# A minibinder against a Chryseobacterium plasmid stabilization protein

The surface this binder covers is a stretch of β-sheet with a helix and several loops beside it, rich in aromatic rings and dotted with lysine and arginine. It belongs to a plasmid stabilization system protein from the Chryseobacterium group.

Target sequence: MGCKAIISPVAKFNVREAVAYYKKVASLKVAQNFVKDYELTLQTILRSPFFQIYYKDFRGLPFKKYPYVIFYQIDEEQKLIYVKGVFHGRQNTSKRPV

Starting binder, 79 residues: ESAAEKLKKAMIKFLDFFEKNEGDPFKVANKISKELDKFLKKNGLSDDKYYHLAQIFVIILLENKDPYKKAVDLIKAIQ

Computed backbone of the complex, before any changes:
């Protein structure tokens, strides 16, 4: 029995910006793989949401492939996950992407 | 003055700017996010926690209810 997601306007904007970025600097395939990583990360949260707290009631789960984090909050009583933002985790490394 | 105290002062200035700005809040917050990233790099605040707190700060600015109080609470928590 999993939770339902409510995606904030901020998180929607973050995802659109990331997709546009990868299309521009890499390829459509890289952008599509970003979306897959986002969707899998979100599904992981919805199935089992009690990941690391970053600040007060803001939790986060990093993507597996891409250097992004989903920030979210939990409403335990209603089994709702509020996706609050999707941000690039750490600036750069010398190593690049997939 | 410590780099954390410099960050708190910068975030207070950005909070005031956001509160007074009549423009598109998404554009203003996006600009603040970029300026915070530059600030963190320039001042050697490379620990991921500062980037995460800056990102959460931007989220708080765009919340519909009383973002000022929550933003101040986050600023006070920076060490």
């Amino acid at each position: 029995m999993g939770c339902k997601a409510i995606i904030s306007p901020v998180a929607k904007f973050n995802v659109r910006e990331a997709v546009a970025y990868y299309k521009k600097v890499a390829s459509l395939k890289v952008a599509q793989n970003f979306v897959k990583d986002y969707e899998l990360t979100l599904q992981t949260i919805l199935r089992s949401p009690f990941f690391q707290i970053y600040y007060k009631d803001f939790r986060g789960l990093p993507f597996k492939k891409y250097p992004y984090v989903i920030f979210y909050q939990i409403d335990e009583e209603q089994k709702l996950i509020y996706v609050k933002g999707v941000f690039h985790g750490r600036q750069n490394t010398s190593k690049r992407p997939v | 003055e410590s780099a954390a105290e410099k960050l708190k002062k910068a975030m207070i200035k950005f909070l005031d700017f956001f509160e007074k700005n009549e423009g598109d809040p998404f554009k203003v917050a996006n600009k603040i996010s970029k300026e915070l990233d530059k600030f963190l790099k320039k001042n050697g605040l490379s620990d991921d926690k500062y980037y995460h707190l800056a990102q959460i700060f931007v989220i708080i600015l765009l919340e519909n209810k009383d973002p000022y109080k929550k933003a101040v609470d986050l600023i006070k928590a920076i060490q």

Every structure here is computed, and every verdict on binding is a prediction drawn from the modelled interface, not a measurement.

The binder lays its third helix across the target's Tyr54, Tyr55, Phe58, Phe71 and Phe87. Helix 2 reaches the target's Pro9 and Val10, while helix 4 meets the target's Tyr55 and Lys56. Each mutant is made from, and compared with, the best design so far, called the baseline. Initially that is the starting binder.

## The central helix and its flanks

Does I56E/E63D/L74I make this a weaker binder of the target? Yes, it is predicted to be far weaker. The binder's Ile56 sits among target Tyr55, Phe58 and Phe71, whereas Glu56 finds no lasting partner. Asp63 gives up the salt bridge to target Lys84, Ile74 loses the packing and backbone hydrogen bond with target Tyr55, and the binder docks differently. A charge in an aromatic pocket is probably costly, though its share cannot be separated from the others.

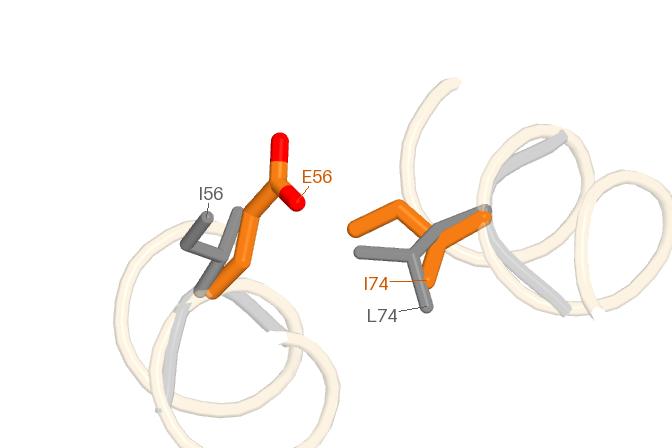
I56E and L74I, with the old binder laid onto the new pose, old side chains in gray and new in orange; no target residue (blue elsewhere) is near enough to draw. Each close-up shows one of several predicted models, with close polar atoms joined by dashes; only those that persist from model to model count as bonds in the text.

After L62F, does the binder attach better than before? No, it is predicted to attach less well. Both leucine and phenylalanine at this helix 3 position meet target Val10, but binder Phe26 now leaves target Pro9 and binder Ile60 leaves target Phe58. The bulkier ring may nudge the binder out of its close fit.

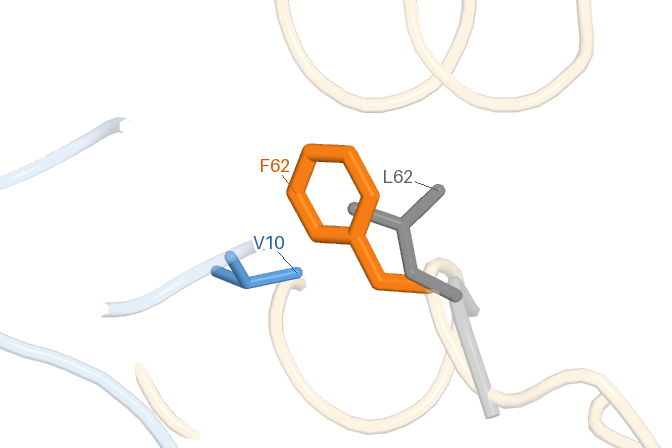
L62F beside the target's Val10.

Does the I59A mutant gain or lose affinity compared with the baseline? It loses a great deal of predicted affinity. Ile59 projects from helix 3 against the target's Phe58, Phe71, Lys84 and Phe87, and with alanine there the binder cannot be placed reliably. As the only change, this suggests that a large nonpolar side chain is needed to fill that space.

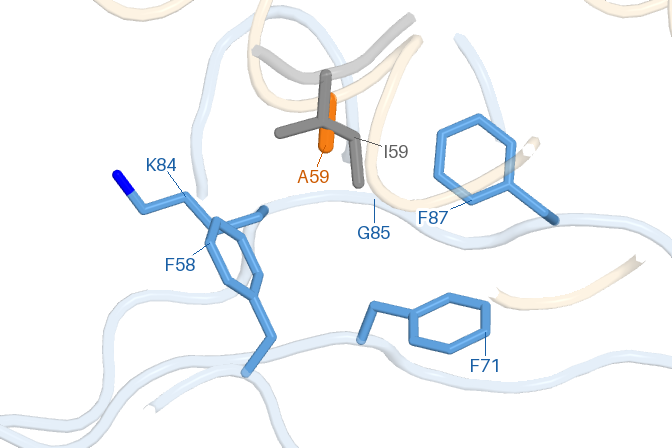
I59A among the target's Phe58, Phe71, Lys84 and Phe87.

Does I56V/L62M/D73Y weaken the binder? Yes, modelled binding is much weaker. The binder's Val56 and Met62 keep their predecessors' partners, but Tyr73 only grazes the target, where Asp73 forms a salt bridge with target Lys56. Binder Gln55 loses its hydrogen bond to the target's His88 backbone, and binder Ile60 parts from target Phe58. A new contact between binder Asn30 and target Phe13 apparently does not compensate.

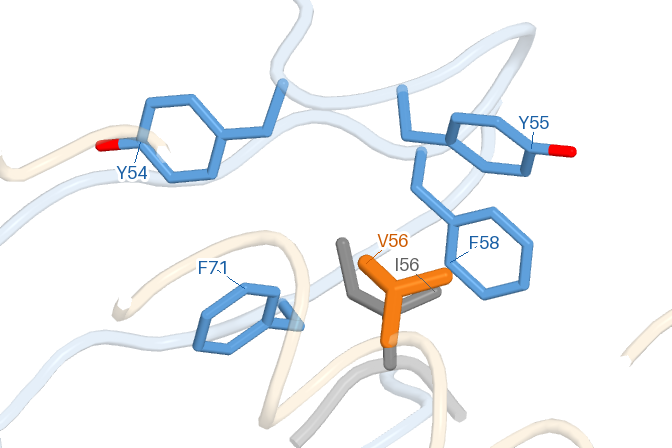
I56V with the target's Tyr54, Tyr55, Phe58 and Phe71.

## Binder position 26 and the salt bridges

Does the binder hold on better with F26L/E63N/D73Q? No, it is expected to hold far less well. On helix 2, Leu26 keeps target Val10 and trades target Pro9 for Phe13. The binder's neutral Asn63 and Gln73 cannot form the salt bridges to target Lys84 and Lys56. Losing both charge pairs is a plausible cause, although this mutant isolates none of its changes.

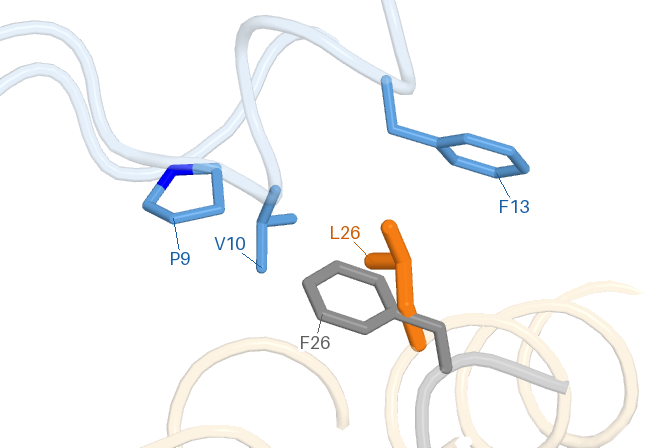
F26L near the target's Pro9, Val10 and Phe13.

Is affinity gained or lost with F26M/I56V/E63D? The prediction is a loss. The binder's Met26 rests on target Val10 and Phe13, and its Val56 keeps the same aromatic neighbours. Asp63 retains the charge but no longer pairs with target Lys84, perhaps because it is one carbon shorter. The bridge from binder Asp73 to target Lys56 also disappears. New contacts from binder Asn30 to target Phe13 and binder Val58 to target Phe87 seem insufficient to offset this.

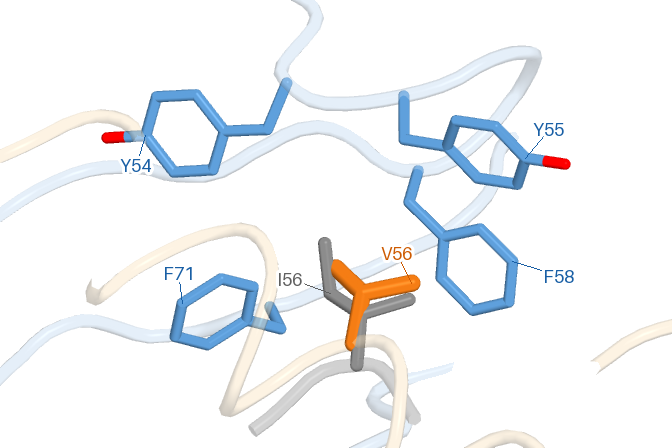
I56V amid the target's Tyr54, Tyr55, Phe58 and Phe71.

Does F26W/E63Q/L74A make a weaker binder? Yes, a far weaker one by prediction. Tryptophan enlarges the ring facing target Pro9 and Val10, glutamine removes the charge opposite target Lys84, and alanine trims the side chain lying against target Tyr55. Any of these could matter, but the modelled complex is too uncertain to show which.

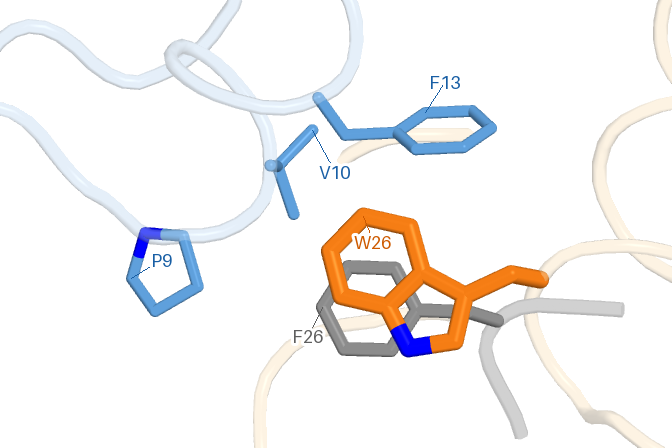
F26W with the target's Pro9, Val10 and Phe13.

## Helix 3 and the aromatic patch

After H52L, does the binder attach more firmly? No, its computed attachment is much poorer. Leucine lies against target Tyr54 and Phe71 just as histidine does, and the only contact lost is between binder Ile60 and target Phe58. The contacts do not explain so large a drop. Histidine's flat, polar ring may suit these aromatic neighbours in a way that a branched hydrocarbon cannot.

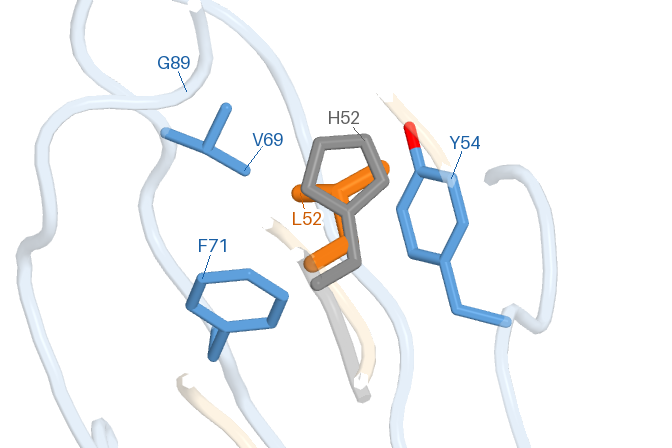
H52L beside the target's Tyr54, Val69 and Phe71.

Does L53F/I59L/I60M gain or lose affinity against the baseline? It is predicted to lose heavily. The binder's Phe53 only brushes target Tyr55, on which Leu53 rests. Its Leu59 keeps all the partners of Ile59, and its Met60 reaches target Tyr55 as well as Phe58. Every replacement is nonpolar, which suggests that shape matters here as well as greasiness.

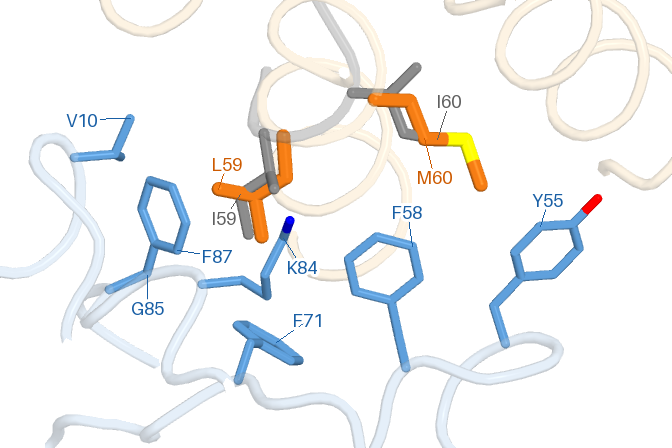
I59L and I60M with target residues including Tyr55, Phe58, Phe71, Lys84 and Phe87.

Is binding weaker with L53M/I60L/L62I? Yes, it is modelled as weaker. The new side chains still meet target Tyr55, Phe58 and Val10, respectively. Elsewhere, binder Phe26 loses target Pro9 and binder Ile59 loses target Phe71. Together these conservative changes may shift the helix enough to loosen the packing of unchanged residues.

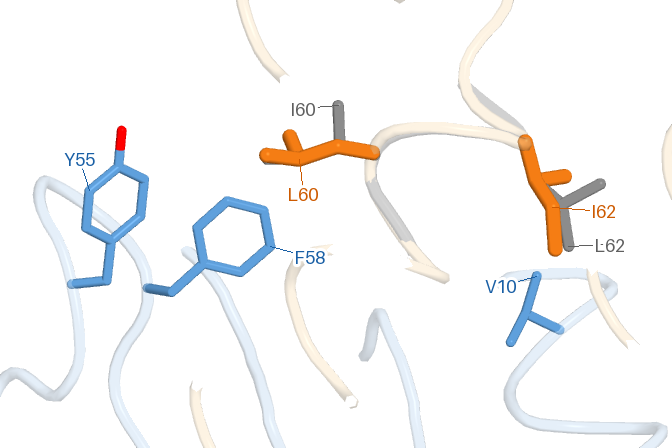
I60L and L62I with the target's Val10, Tyr55 and Phe58.

Does L53A/I56V/A77R help the binder attach? No, it is predicted to attach far less well, and no dependable docking emerges. The binder's Leu53 and Ile56 both lean on target Tyr55, and both shrink, while a long, charged arginine replaces the helix 4 alanine at the edge of that ring. Poorer packing around the tyrosine is a reasonable guess.

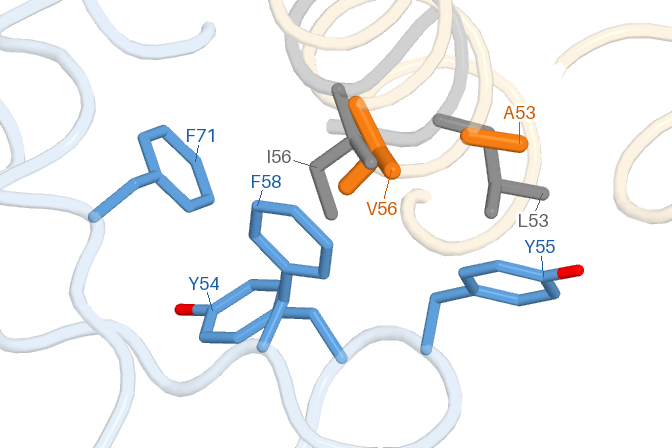
I56V and L53A near the target's Tyr54, Tyr55, Phe58 and Phe71.

Does affinity rise or fall with Q55N/I56L/I59L? Predicted affinity falls sharply, and the binder's placement becomes uncertain. In the baseline, binder Gln55 lies along target Phe71 and Phe87 and hydrogen bonds to the target's His88 backbone. Asparagine may be too short to do this, and the leucines branch differently from the isoleucines they replace in the aromatic patch. The effects cannot be told apart.

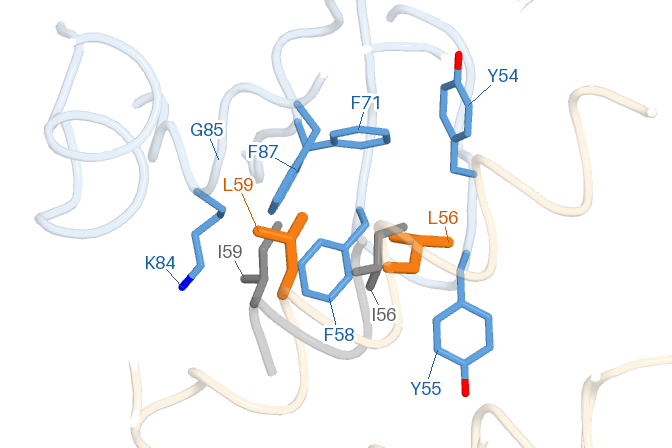
I59L and I56L with target residues including Tyr55, Phe58, Phe71 and Phe87.

Does L53V/I60W/L74I leave the binder weaker? Yes, much weaker in the model, with no trustworthy bound arrangement. The binder's Leu53 and Leu74, both against target Tyr55, become β-branched residues, and its Ile60, against target Phe58, becomes a broad double ring. Crowding at the phenylalanine and a poorer fit at the tyrosine are both possible.

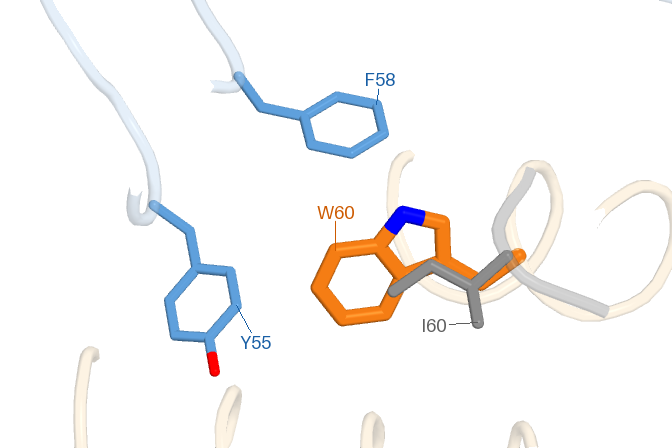
I60W beside the target's Tyr55 and Phe58.

## Around the rim of the interface

After N30M, does the binder attach better than before? Yes, it is predicted to attach better. Asn30 on helix 2 has no consistent partner, whereas methionine reaches target Val10 and Phe13. A flexible, nonpolar chain probably covers this hydrophobic face of the target helix better than a short amide. The gain comes even though binder Leu62 eases away from target Val10 and binder Lys41 approaches the like-charged target Arg96. N30M joins the baseline.

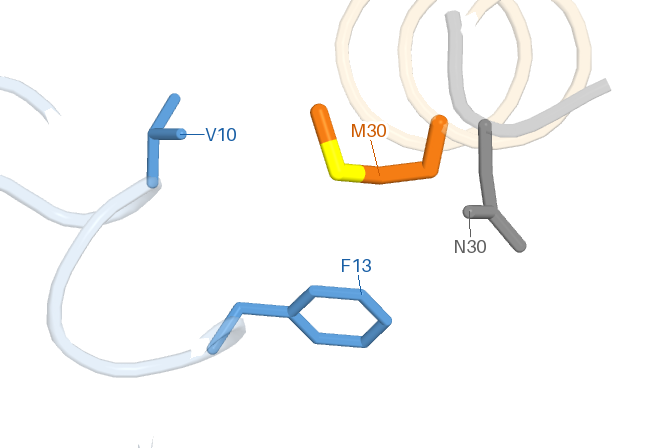
N30M with the target's Val10 and Phe13.

Does A77S gain or lose affinity compared with this new baseline? Neither; predicted affinity is about the same. Alanine and serine on helix 4 both merely skim target Tyr55, so the added hydroxyl seems to matter little. Binder Lys41 is no longer near target Arg96, with no evident benefit. The baseline keeps Ala77.

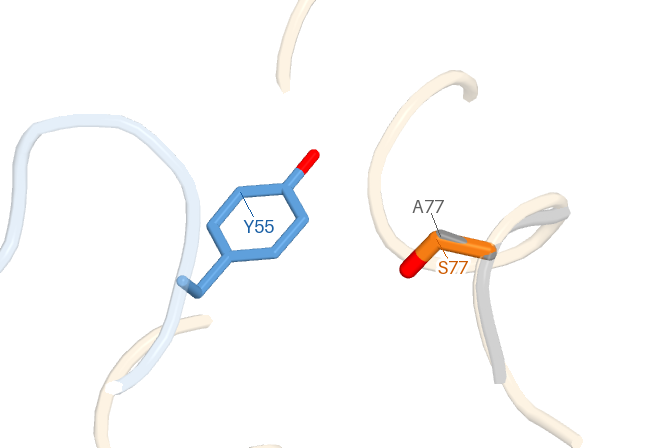
A77S next to the target's Tyr55.

Does Q55F/L62F/L74N weaken binding? Yes, the predicted weakening is large, and the complex cannot be modelled with confidence. The binder's Phe55 lacks the amide that bonds to the target's His88 backbone, and its Asn74 puts a polar group where leucine meets target Tyr55. L62F is already unfavourable alone in the starting binder, so all three changes may contribute.

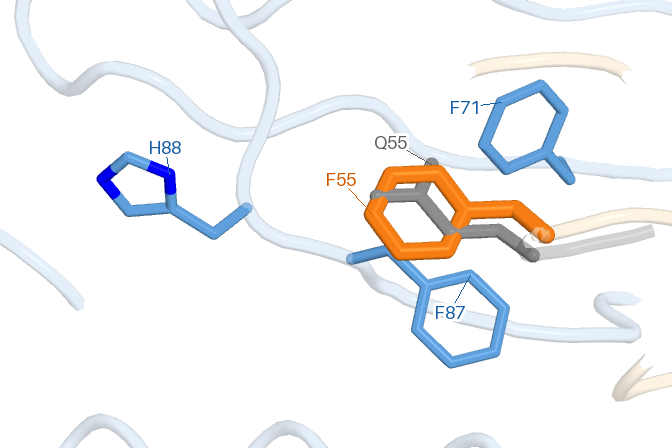
Q55F with the target's Phe71, Phe87 and His88.

With F26L/L45I/D48P, does the binder hold the target better? Yes, it is expected to hold better. The binder's Leu26 keeps target Val10 and Phe13 but lets go of Pro9. Its loop residue 45 makes no stable contact in either form, and Pro48 gives up Asp48's packing and hydrogen bond with target Gln91. Elsewhere, binder Ile56 gains target Tyr54, and binder Leu62 regains target Val10 as binder Met30 leaves it.

Proline may stiffen the beginning of helix 3, but no single change can take the credit. The result also suggests that the lost salt bridges, more than the leucine, account for the earlier F26L/E63N/D73Q outcome, although the backgrounds differ. F26L, L45I and D48P all join the baseline.

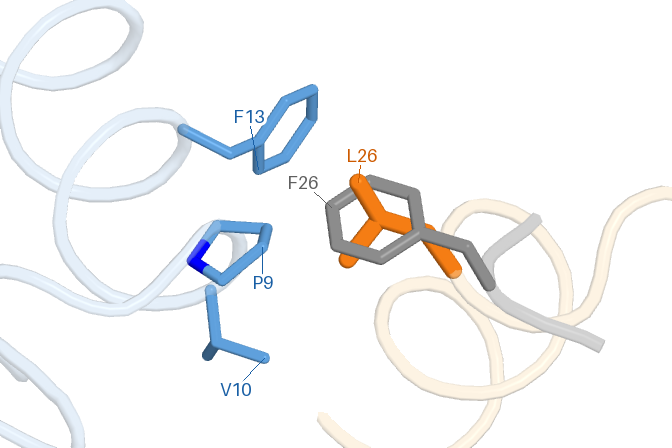
F26L beside the target's Pro9, Val10 and Phe13.

Does the E35K/V72L/A77S mutant gain or lose affinity? Neither; computed affinity is roughly conserved. Binder positions 35 on helix 2 and 72 on helix 4 do not engage the target before or after, and Ser77, like alanine, only brushes target Tyr55. That probably explains why even a charge reversal has so little effect. The baseline stays as it is.

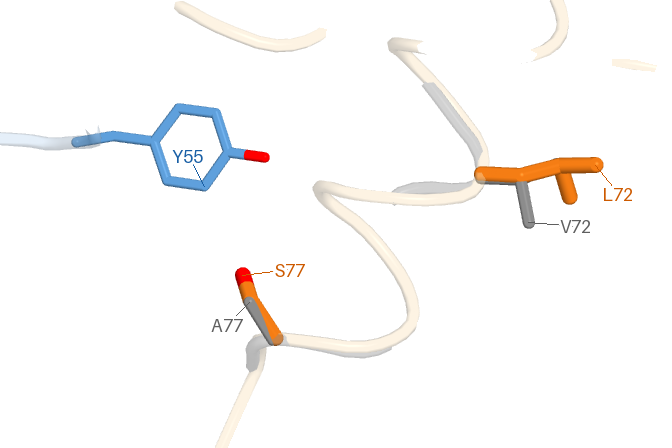
A77S and V72L with the target's Tyr55.

## The interface as a whole

The best design carries F26L/N30M/L45I/D48P. It is predicted to bind far better than the starting binder, and its interface is modelled with confidence.

Final sequence: ESAAEKLKKAMIKFLDFFEKNEGDPLKVAMKISKELDKFLKKNGISDPKYYHLAQIFVIILLENKDPYKKAVDLIKAIQ

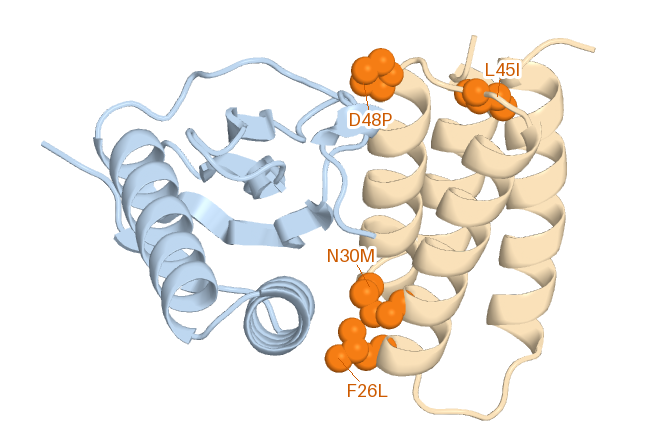
The whole final complex, with the target in pale blue, the binder in pale orange and the side chains that differ from the start as orange spheres.

The predictions favor a helix that fits the target's aromatic patch closely. On the binder, the clearest cases are Ile59, where alanine does poorly, and His52, where leucine is no substitute. Mutants with several changes also support keeping Leu53, Ile56, Ile60 and Leu74 as nonpolar partners for the rings around target Tyr55 and Phe58, and binder Gln55 for its hydrogen bond to the target's His88 backbone.

Around that core, they favor methionine at binder position 30 against target Phe13, with leucines at 26 and 62 covering target Val10. Acidic side chains appear to suit the positive rim: in the best design, binder Glu63, Asp73 and Asp37 pair with target Lys84, Lys56 and Arg90, respectively, although none is tested alone. Binder Tyr51 also lies against that arginine. Proline is accommodated at binder position 48, and positions 35, 72 and 77 tolerate the changes tried.

The predictions argue against shrinking or charging the core, placing a bulky ring at binder position 62, and shortening or neutralizing the salt-bridging acids. They also discourage treating nonpolar residues on helix 3 as interchangeable, since a mutant can keep nearly the same neighbours and still lose predicted affinity.